# A minibinder against a Faecalibacterium histidine kinase

The target is a histidine kinase from Faecalibacterium, possibly a single domain of it.

Target sequence: MRRRNDGAGASPQEEFGDVCFHALGIIDQNREYLQMHLLASADLPTRQALSDIQIESARLDRTVRNAITLYQLENEELSELQPLDLCGLLEKAGRLAPDIRRSLEITLTTESGDIEHCAVMGVPDEAEQLLLHLISNALRACDAGGRVWVSLKQKKTGVALRVEDNGCGLMEEDPIENNRRFLSGAKLGLRICRLICRRAGWKLTLTARPGGGTRAQVVFPLASCEDIPPEMELHSDEENDIRAARFASRAAQELLLLRRY

Starting binder: MLDLYNSPGFKAFMKELEEALERAAKNKDRKSFSRLLELYREAYEKHYGFPASEYIGELPDDQLEEGLRLFRAEMRKR

All structures and binding changes here come from computation, and none has been observed experimentally.

## Helix 1 and the loop beyond it

Swapped into the starting design, R23Y severely impairs predicted binding. The binder's R23, on helix 1, forms a salt bridge with the target's D241. Tyrosine has no positive charge to offer that carboxylate, and the mutant cannot be placed on the target with confidence, which suggests that the pair helps anchor the helix. The starting design remains the current lead.

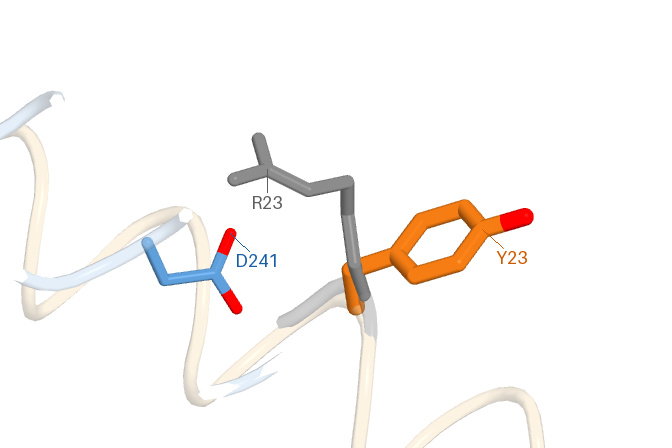
R23Y laid onto the earlier pose beside target D241, with the old side chain gray, the new one orange and target residues blue. Dashes in these pictures mark polar contacts in a single prediction; a bond that most other predictions lack is treated as absent in the text.

With F10Y, A12L and L36F together, predicted binding drops sharply, and no reliable pose emerges. In the current lead, A12 lies against target A248, F10 grazes target S249, and L36 on helix 2 just reaches target D241. All three side chains grow, so crowding is plausible, especially where alanine meets alanine, but we cannot single one out.

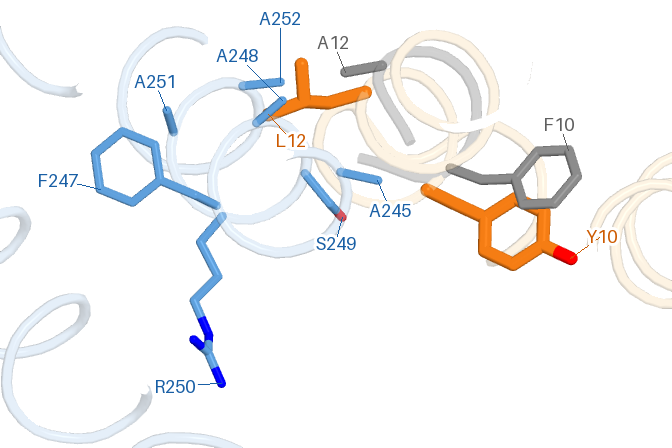
A12L and F10Y laid onto the earlier pose, near target A245, A248, S249 and A252.

In terms of predicted binding, D29N is an improvement over the current lead. The binder's D29 sits in a loop close to the target's D237, putting two negative charges together. Asparagine is about the same size but neutral, and only brushes D237. The gain probably comes from relieving repulsion, and this mutant becomes the current lead.

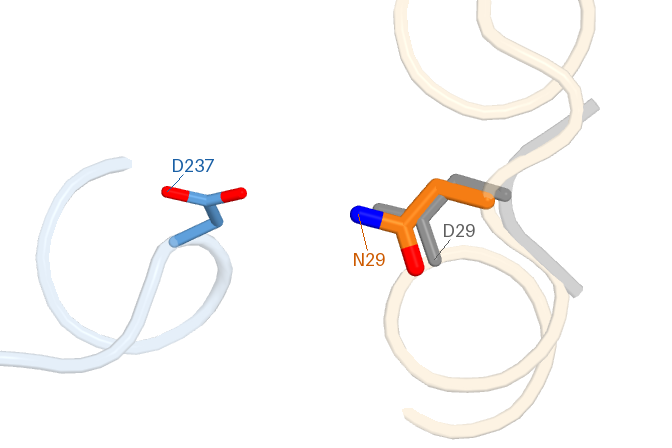
D29N beside target D237.

## The N-terminal segment

If the binder takes on D3G, L4F and S7D, its engagement with the target will likely be impaired. In the N-terminal loop, D3 rests on target F21 and makes a backbone hydrogen bond to target R65, while L4 lies against target R246. Neither replacement holds a steady contact. On helix 1, S7 trades a hydrogen bond to target S249 for a negative charge near target D28.

The pose also shifts: binder P8 leaves target A58 and D61 and picks up L256, Y5 meets target E32, and N6 loses target F21. Lost contacts and new repulsion could both contribute, and the mutations are dropped.

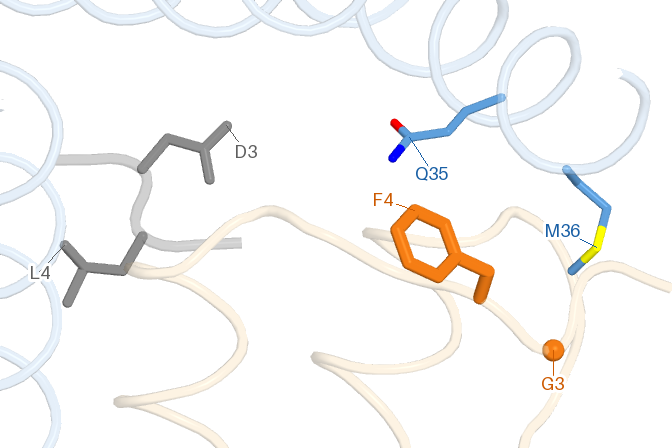
L4F and D3G near target Q35 and M36, with the old binder laid onto the new pose.

D3Y on its own seems not to matter for predicted binding. The tyrosine lies against target R65, giving up the aspartate's backbone hydrogen bond and its contact with target F21. As the pose shifts, binder N6 moves from target F21 to Q253, P8 moves from target A58 to L256, and L4 loses target R246, while S7 gains a backbone hydrogen bond to target D28. Gains and losses apparently balance, and the current lead keeps D3.

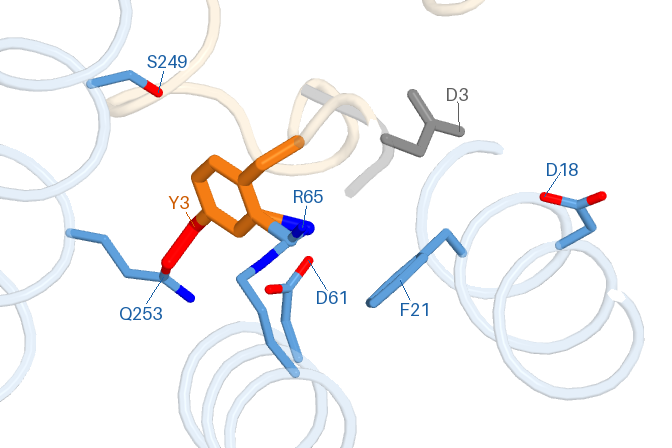
D3Y among target D18, F21, D61 and R65.

## The contact faces of helices 1 and 2

Swapped into the current lead, F13K drastically weakens predicted binding. The binder's F13 lays its ring against target A245 and R246 from helix 1. Lysine replaces that broad nonpolar surface with a thin chain and brings a positive charge toward an arginine. Either could explain why the mutant has no dependable pose.

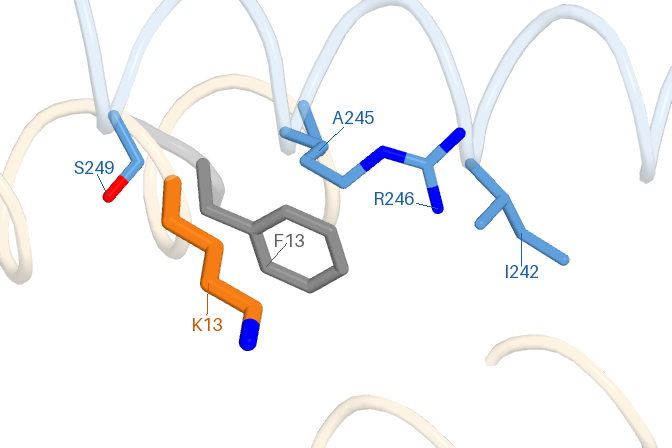
F13K among target I242, A245, R246 and S249.

For the combination S7Y, F13T and L36R, predicted binding falls steeply, and the complex is no longer modelled with confidence. Tyrosine adds bulk where the small S7 hydrogen-bonds to target S249. Threonine is much smaller than the ring that covers target A245 and R246, and arginine replaces a leucine that rests on target E238 in the current lead. This mutant alone cannot apportion the blame.

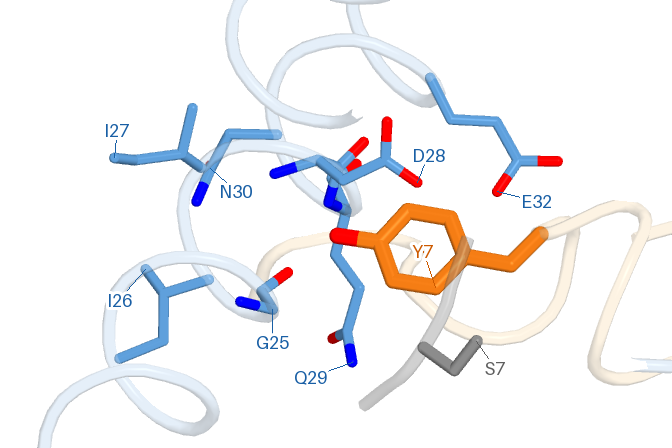
S7Y laid onto the earlier pose, near target G25, D28, Q29 and E32.

The triple mutant K11Q, E16D and L17F is predicted to be a long step backward from the current lead. All three positions are on helix 1. Glutamine removes the charge behind K11's salt bridge with target E32. Aspartate shortens the side chain that lies across target A245 and A248, and phenylalanine enlarges the one that meets A245 from position 17. No convincing pose remains, and any of the three could be responsible.

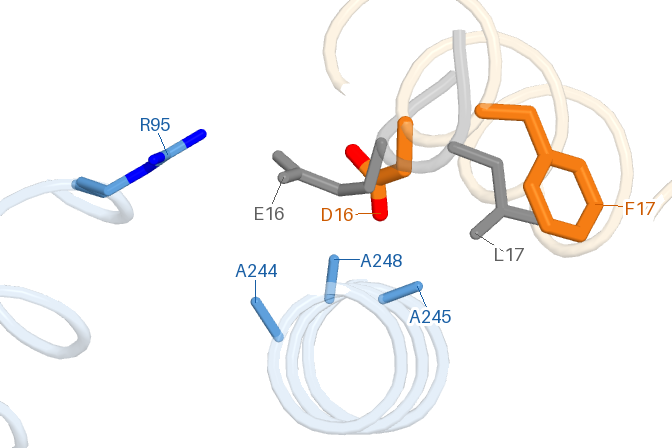
E16D and L17F laid onto the earlier pose, near target R95, A244, A245 and A248.

If the binder takes on L36R alone, its engagement with the target will likely be badly impaired. This mutation is therefore enough to lose the pose even without S7Y and F13T. Since L36 rests on the target's E238, one might expect arginine to make a salt bridge, and the contacts do not explain the loss. Perhaps leucine's compact, nonpolar shape seats helix 2 in a way that a long, charged side chain cannot.

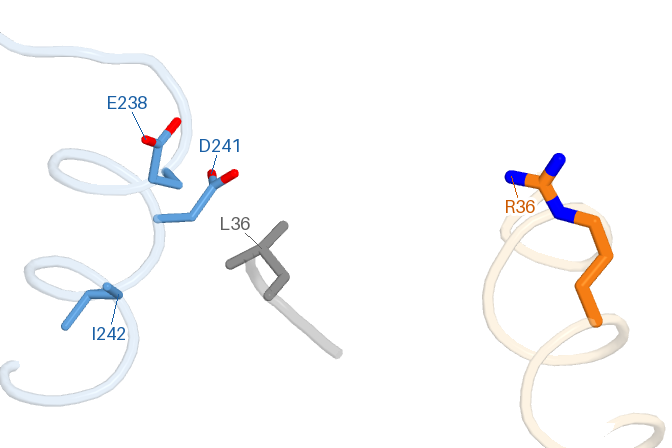
L36R laid onto the earlier pose, near target E238, D241 and I242.

E16R appears to make little difference to predicted binding. Like the glutamate, the arginine lies across target A245 and A248, although it brings a like charge close to target R95. That a charge reversal is tolerated suggests that the methylene stem the two residues share matters more than the sign at the tip. The current lead keeps E16.

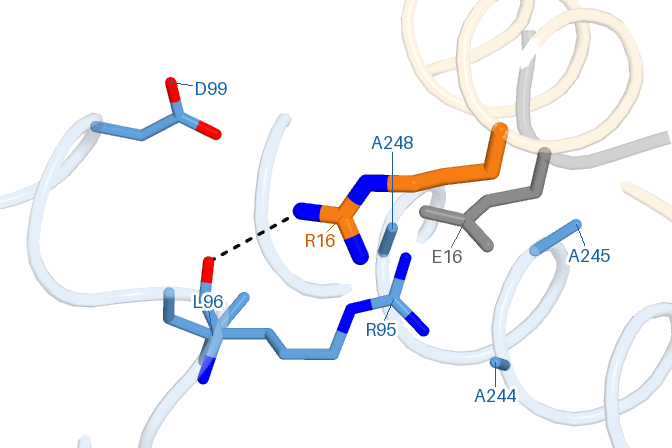
E16R among target R95, D99, A245 and A248.

Introduced into the current lead, R35S greatly reduces predicted binding. The binder's R35, on helix 2, lies against target E238, and with serine there the pose becomes uncertain. Serine probably cannot span the gap, and it also removes a positive charge facing an acidic stretch of the target.

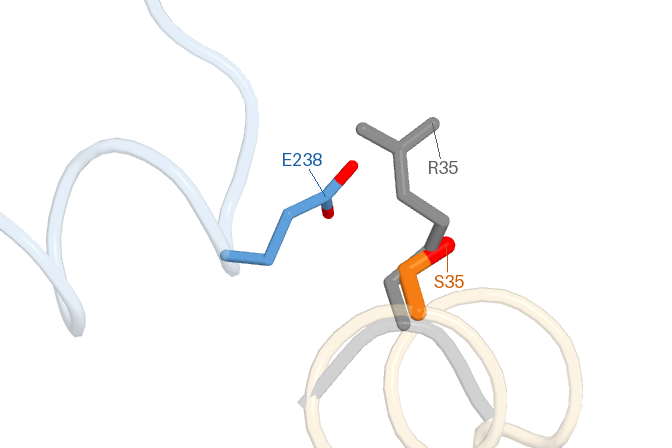
R35S laid onto the earlier pose beside target E238.

With M1G, N6E and F13L, predicted binding goes down by a wide margin, leaving no trustworthy pose. In the N-terminal loop, M1 only skims target R246, whereas N6 sits against target F21 and G25, where glutamate adds length and charge. Leucine keeps position 13 nonpolar but offers target A245 and R246 less surface. Together with the lysine and threonine mutants, this hints that the ring matters, though only F13K tests the position alone.

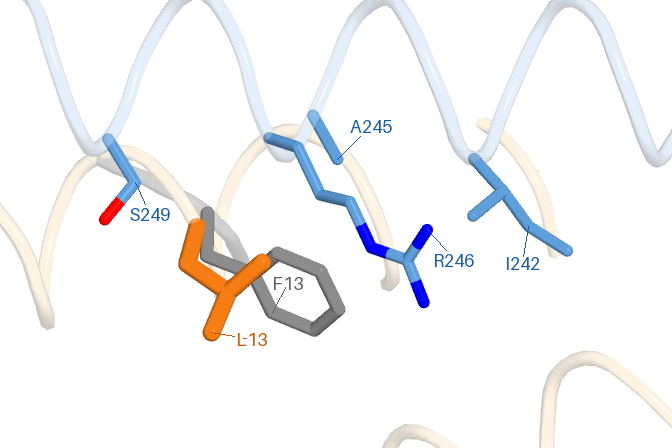
F13L among target I242, A245, R246 and S249.

For predicted binding, E16F is a major step backward from the current lead. Phenylalanine might seem a natural partner for target A245 and A248, the alanines under E16, yet the mutant finds no well-defined pose. Since glutamate and arginine both fit, the site probably suits a slender, flexible chain with a polar end better than a rigid ring.

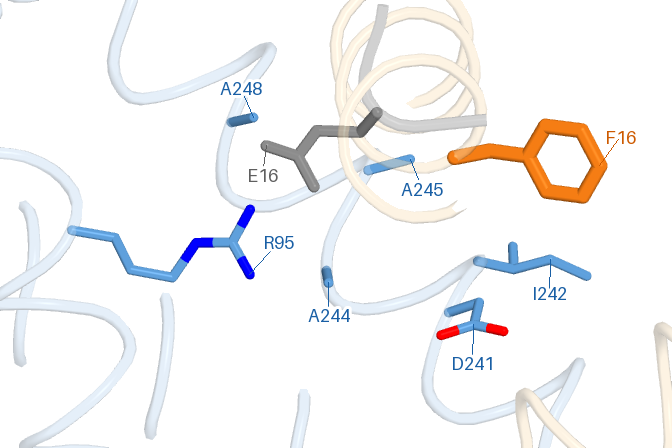
E16F laid onto the earlier pose, near target R95, D241, A245 and A248.

A binder carrying L2T, E16D and L39A will likely engage the target far more weakly. L2 has no steady contact to lose, but aspartate shortens the stem over target A245 and A248, and alanine trims away most of the helix 2 leucine that meets target I242. Either loss of packing could account for the uncertain pose. Both mutants containing E16D fare badly, but neither isolates it.

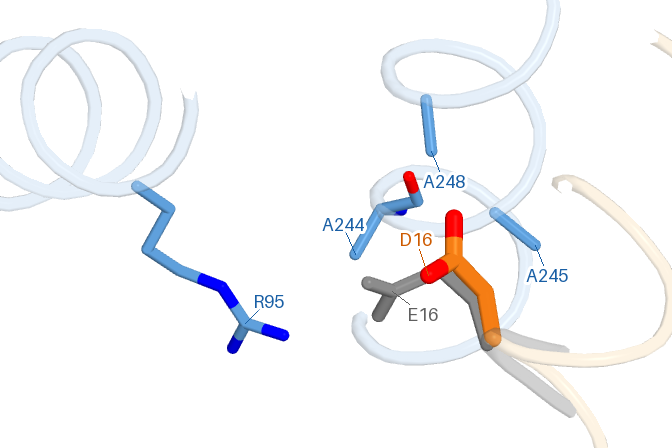
E16D laid onto the earlier pose, near target R95, A244, A245 and A248.

## The N-terminal segment and helix 2

Together, D3Y, P8A and S53A seem to help predicted binding. Y3 keeps the backbone hydrogen bond to target R65 but loses the contact with target F21. On helix 1, P8 lies against target A58, D61 and Q253, whereas A8 only grazes target A252 and L256. Position 53, in a loop, has no steady target contact with either side chain.

The pose shifts, and binder S7 gains a backbone hydrogen bond to target D28 while S32 settles against target E238. Meanwhile L4 loses target R246 and N6 loses target F21. Since D3Y alone is neutral, the gain appears to need at least one of the alanines. Removing the rigid proline may let the helix reseat, but that is untested. All three mutations pass into the current lead.

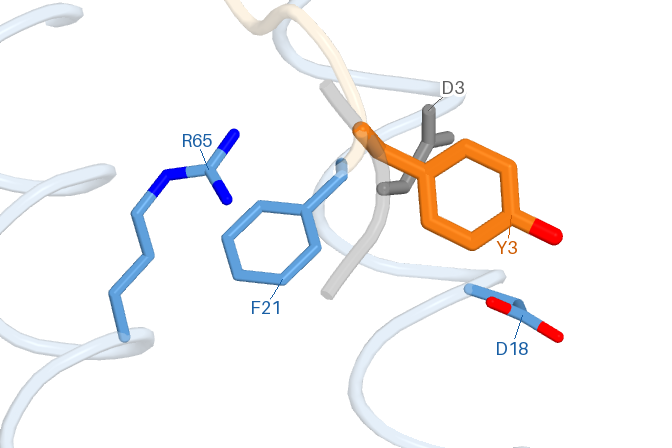
D3Y near target D18, F21 and R65.

Added to this current lead, L4V, L36Y and Q63G impair predicted binding. Y36 still rests on target E238 and also packs against and hydrogen-bonds to target D241. V4 brushes target S249, as the leucine does, and now R65 too, while loop position 63 still has no steady target contact. The contacts do not account for the decline, a reminder that an extra hydrogen bond need not mean a better design. The mutations are not kept.

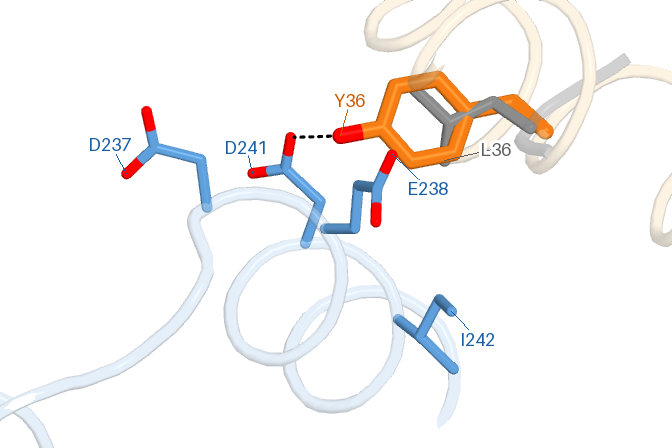
L36Y among target D237, E238, D241 and I242.

With F10P, L36I and L39V, predicted binding is much lower than for the current lead. The mutated positions keep their partners: P10 skims target S249, I36 rests on target E238, and V39 meets target I242. Elsewhere, binder A12 loses target A248, while L17 reaches target I242 and K31 gains a salt bridge with target E238.

These modest changes hardly explain so large a drop. The cost may lie within the binder, since proline lacks the backbone NH used in helical hydrogen bonding, and β-branched isoleucine and valine favor helices less than leucine does. The current lead is unchanged.

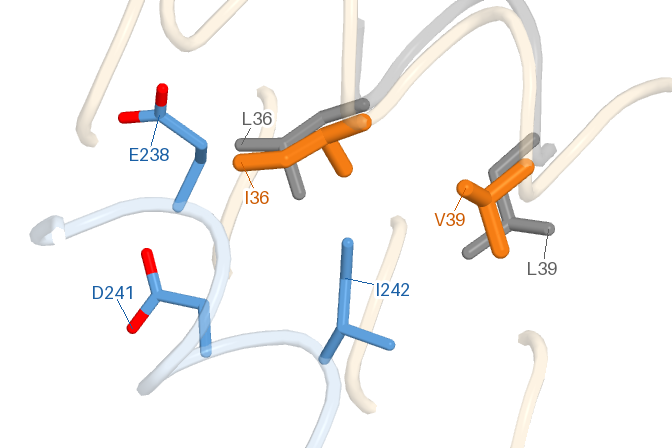
L36I and L39V near target E238, D241 and I242.

## What the target wants from a binder

The best design carries D3Y, P8A, D29N and S53A. It has a confidently modelled interface and is predicted to bind far better than the starting design.

Final binder: MLYLYNSAGFKAFMKELEEALERAAKNKNRKSFSRLLELYREAYEKHYGFPAAEYIGELPDDQLEEGLRLFRAEMRKR

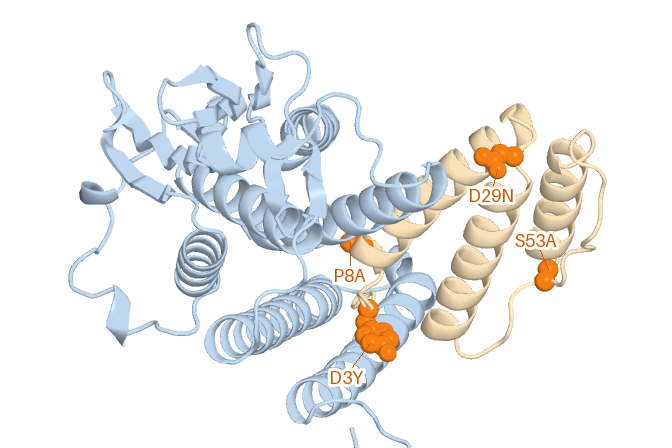
The whole final complex, with the target pale blue, the binder pale orange and side chains that differ from the start as orange spheres.

The predictions favor a helix 1 that fits closely along the target's alanine-rich stretch. Binder F13 covers target A245, R246 and S249, flanked by a small A12 against target A248 and L17 against A245. Position 16 suits a long, flexible side chain: glutamate pairs with target R95 in the final model, though arginine is tolerated. Positive residues hold either end, R23 with target D241 and K11 with target E32, although K11 is never tested alone.

On helix 2, the predictions favor keeping R35 and L36 against target E238, where S32 adds a hydrogen bond, and leucine at position 39 against target I242. Loop position 29 does better neutral than acidic beside target D237. The N-terminal segment looks more adaptable, with backbone hydrogen bonds from Y3, S7 and G9 to target R65, D28 and S249 in the final pose.

The clearest things to avoid, according to the predictions, are lysine at 13, phenylalanine at 16, tyrosine at 23, serine at 35 and arginine at 36. Proline or β-branched residues within the contact helices also deserve caution, though that evidence comes only from combined mutations.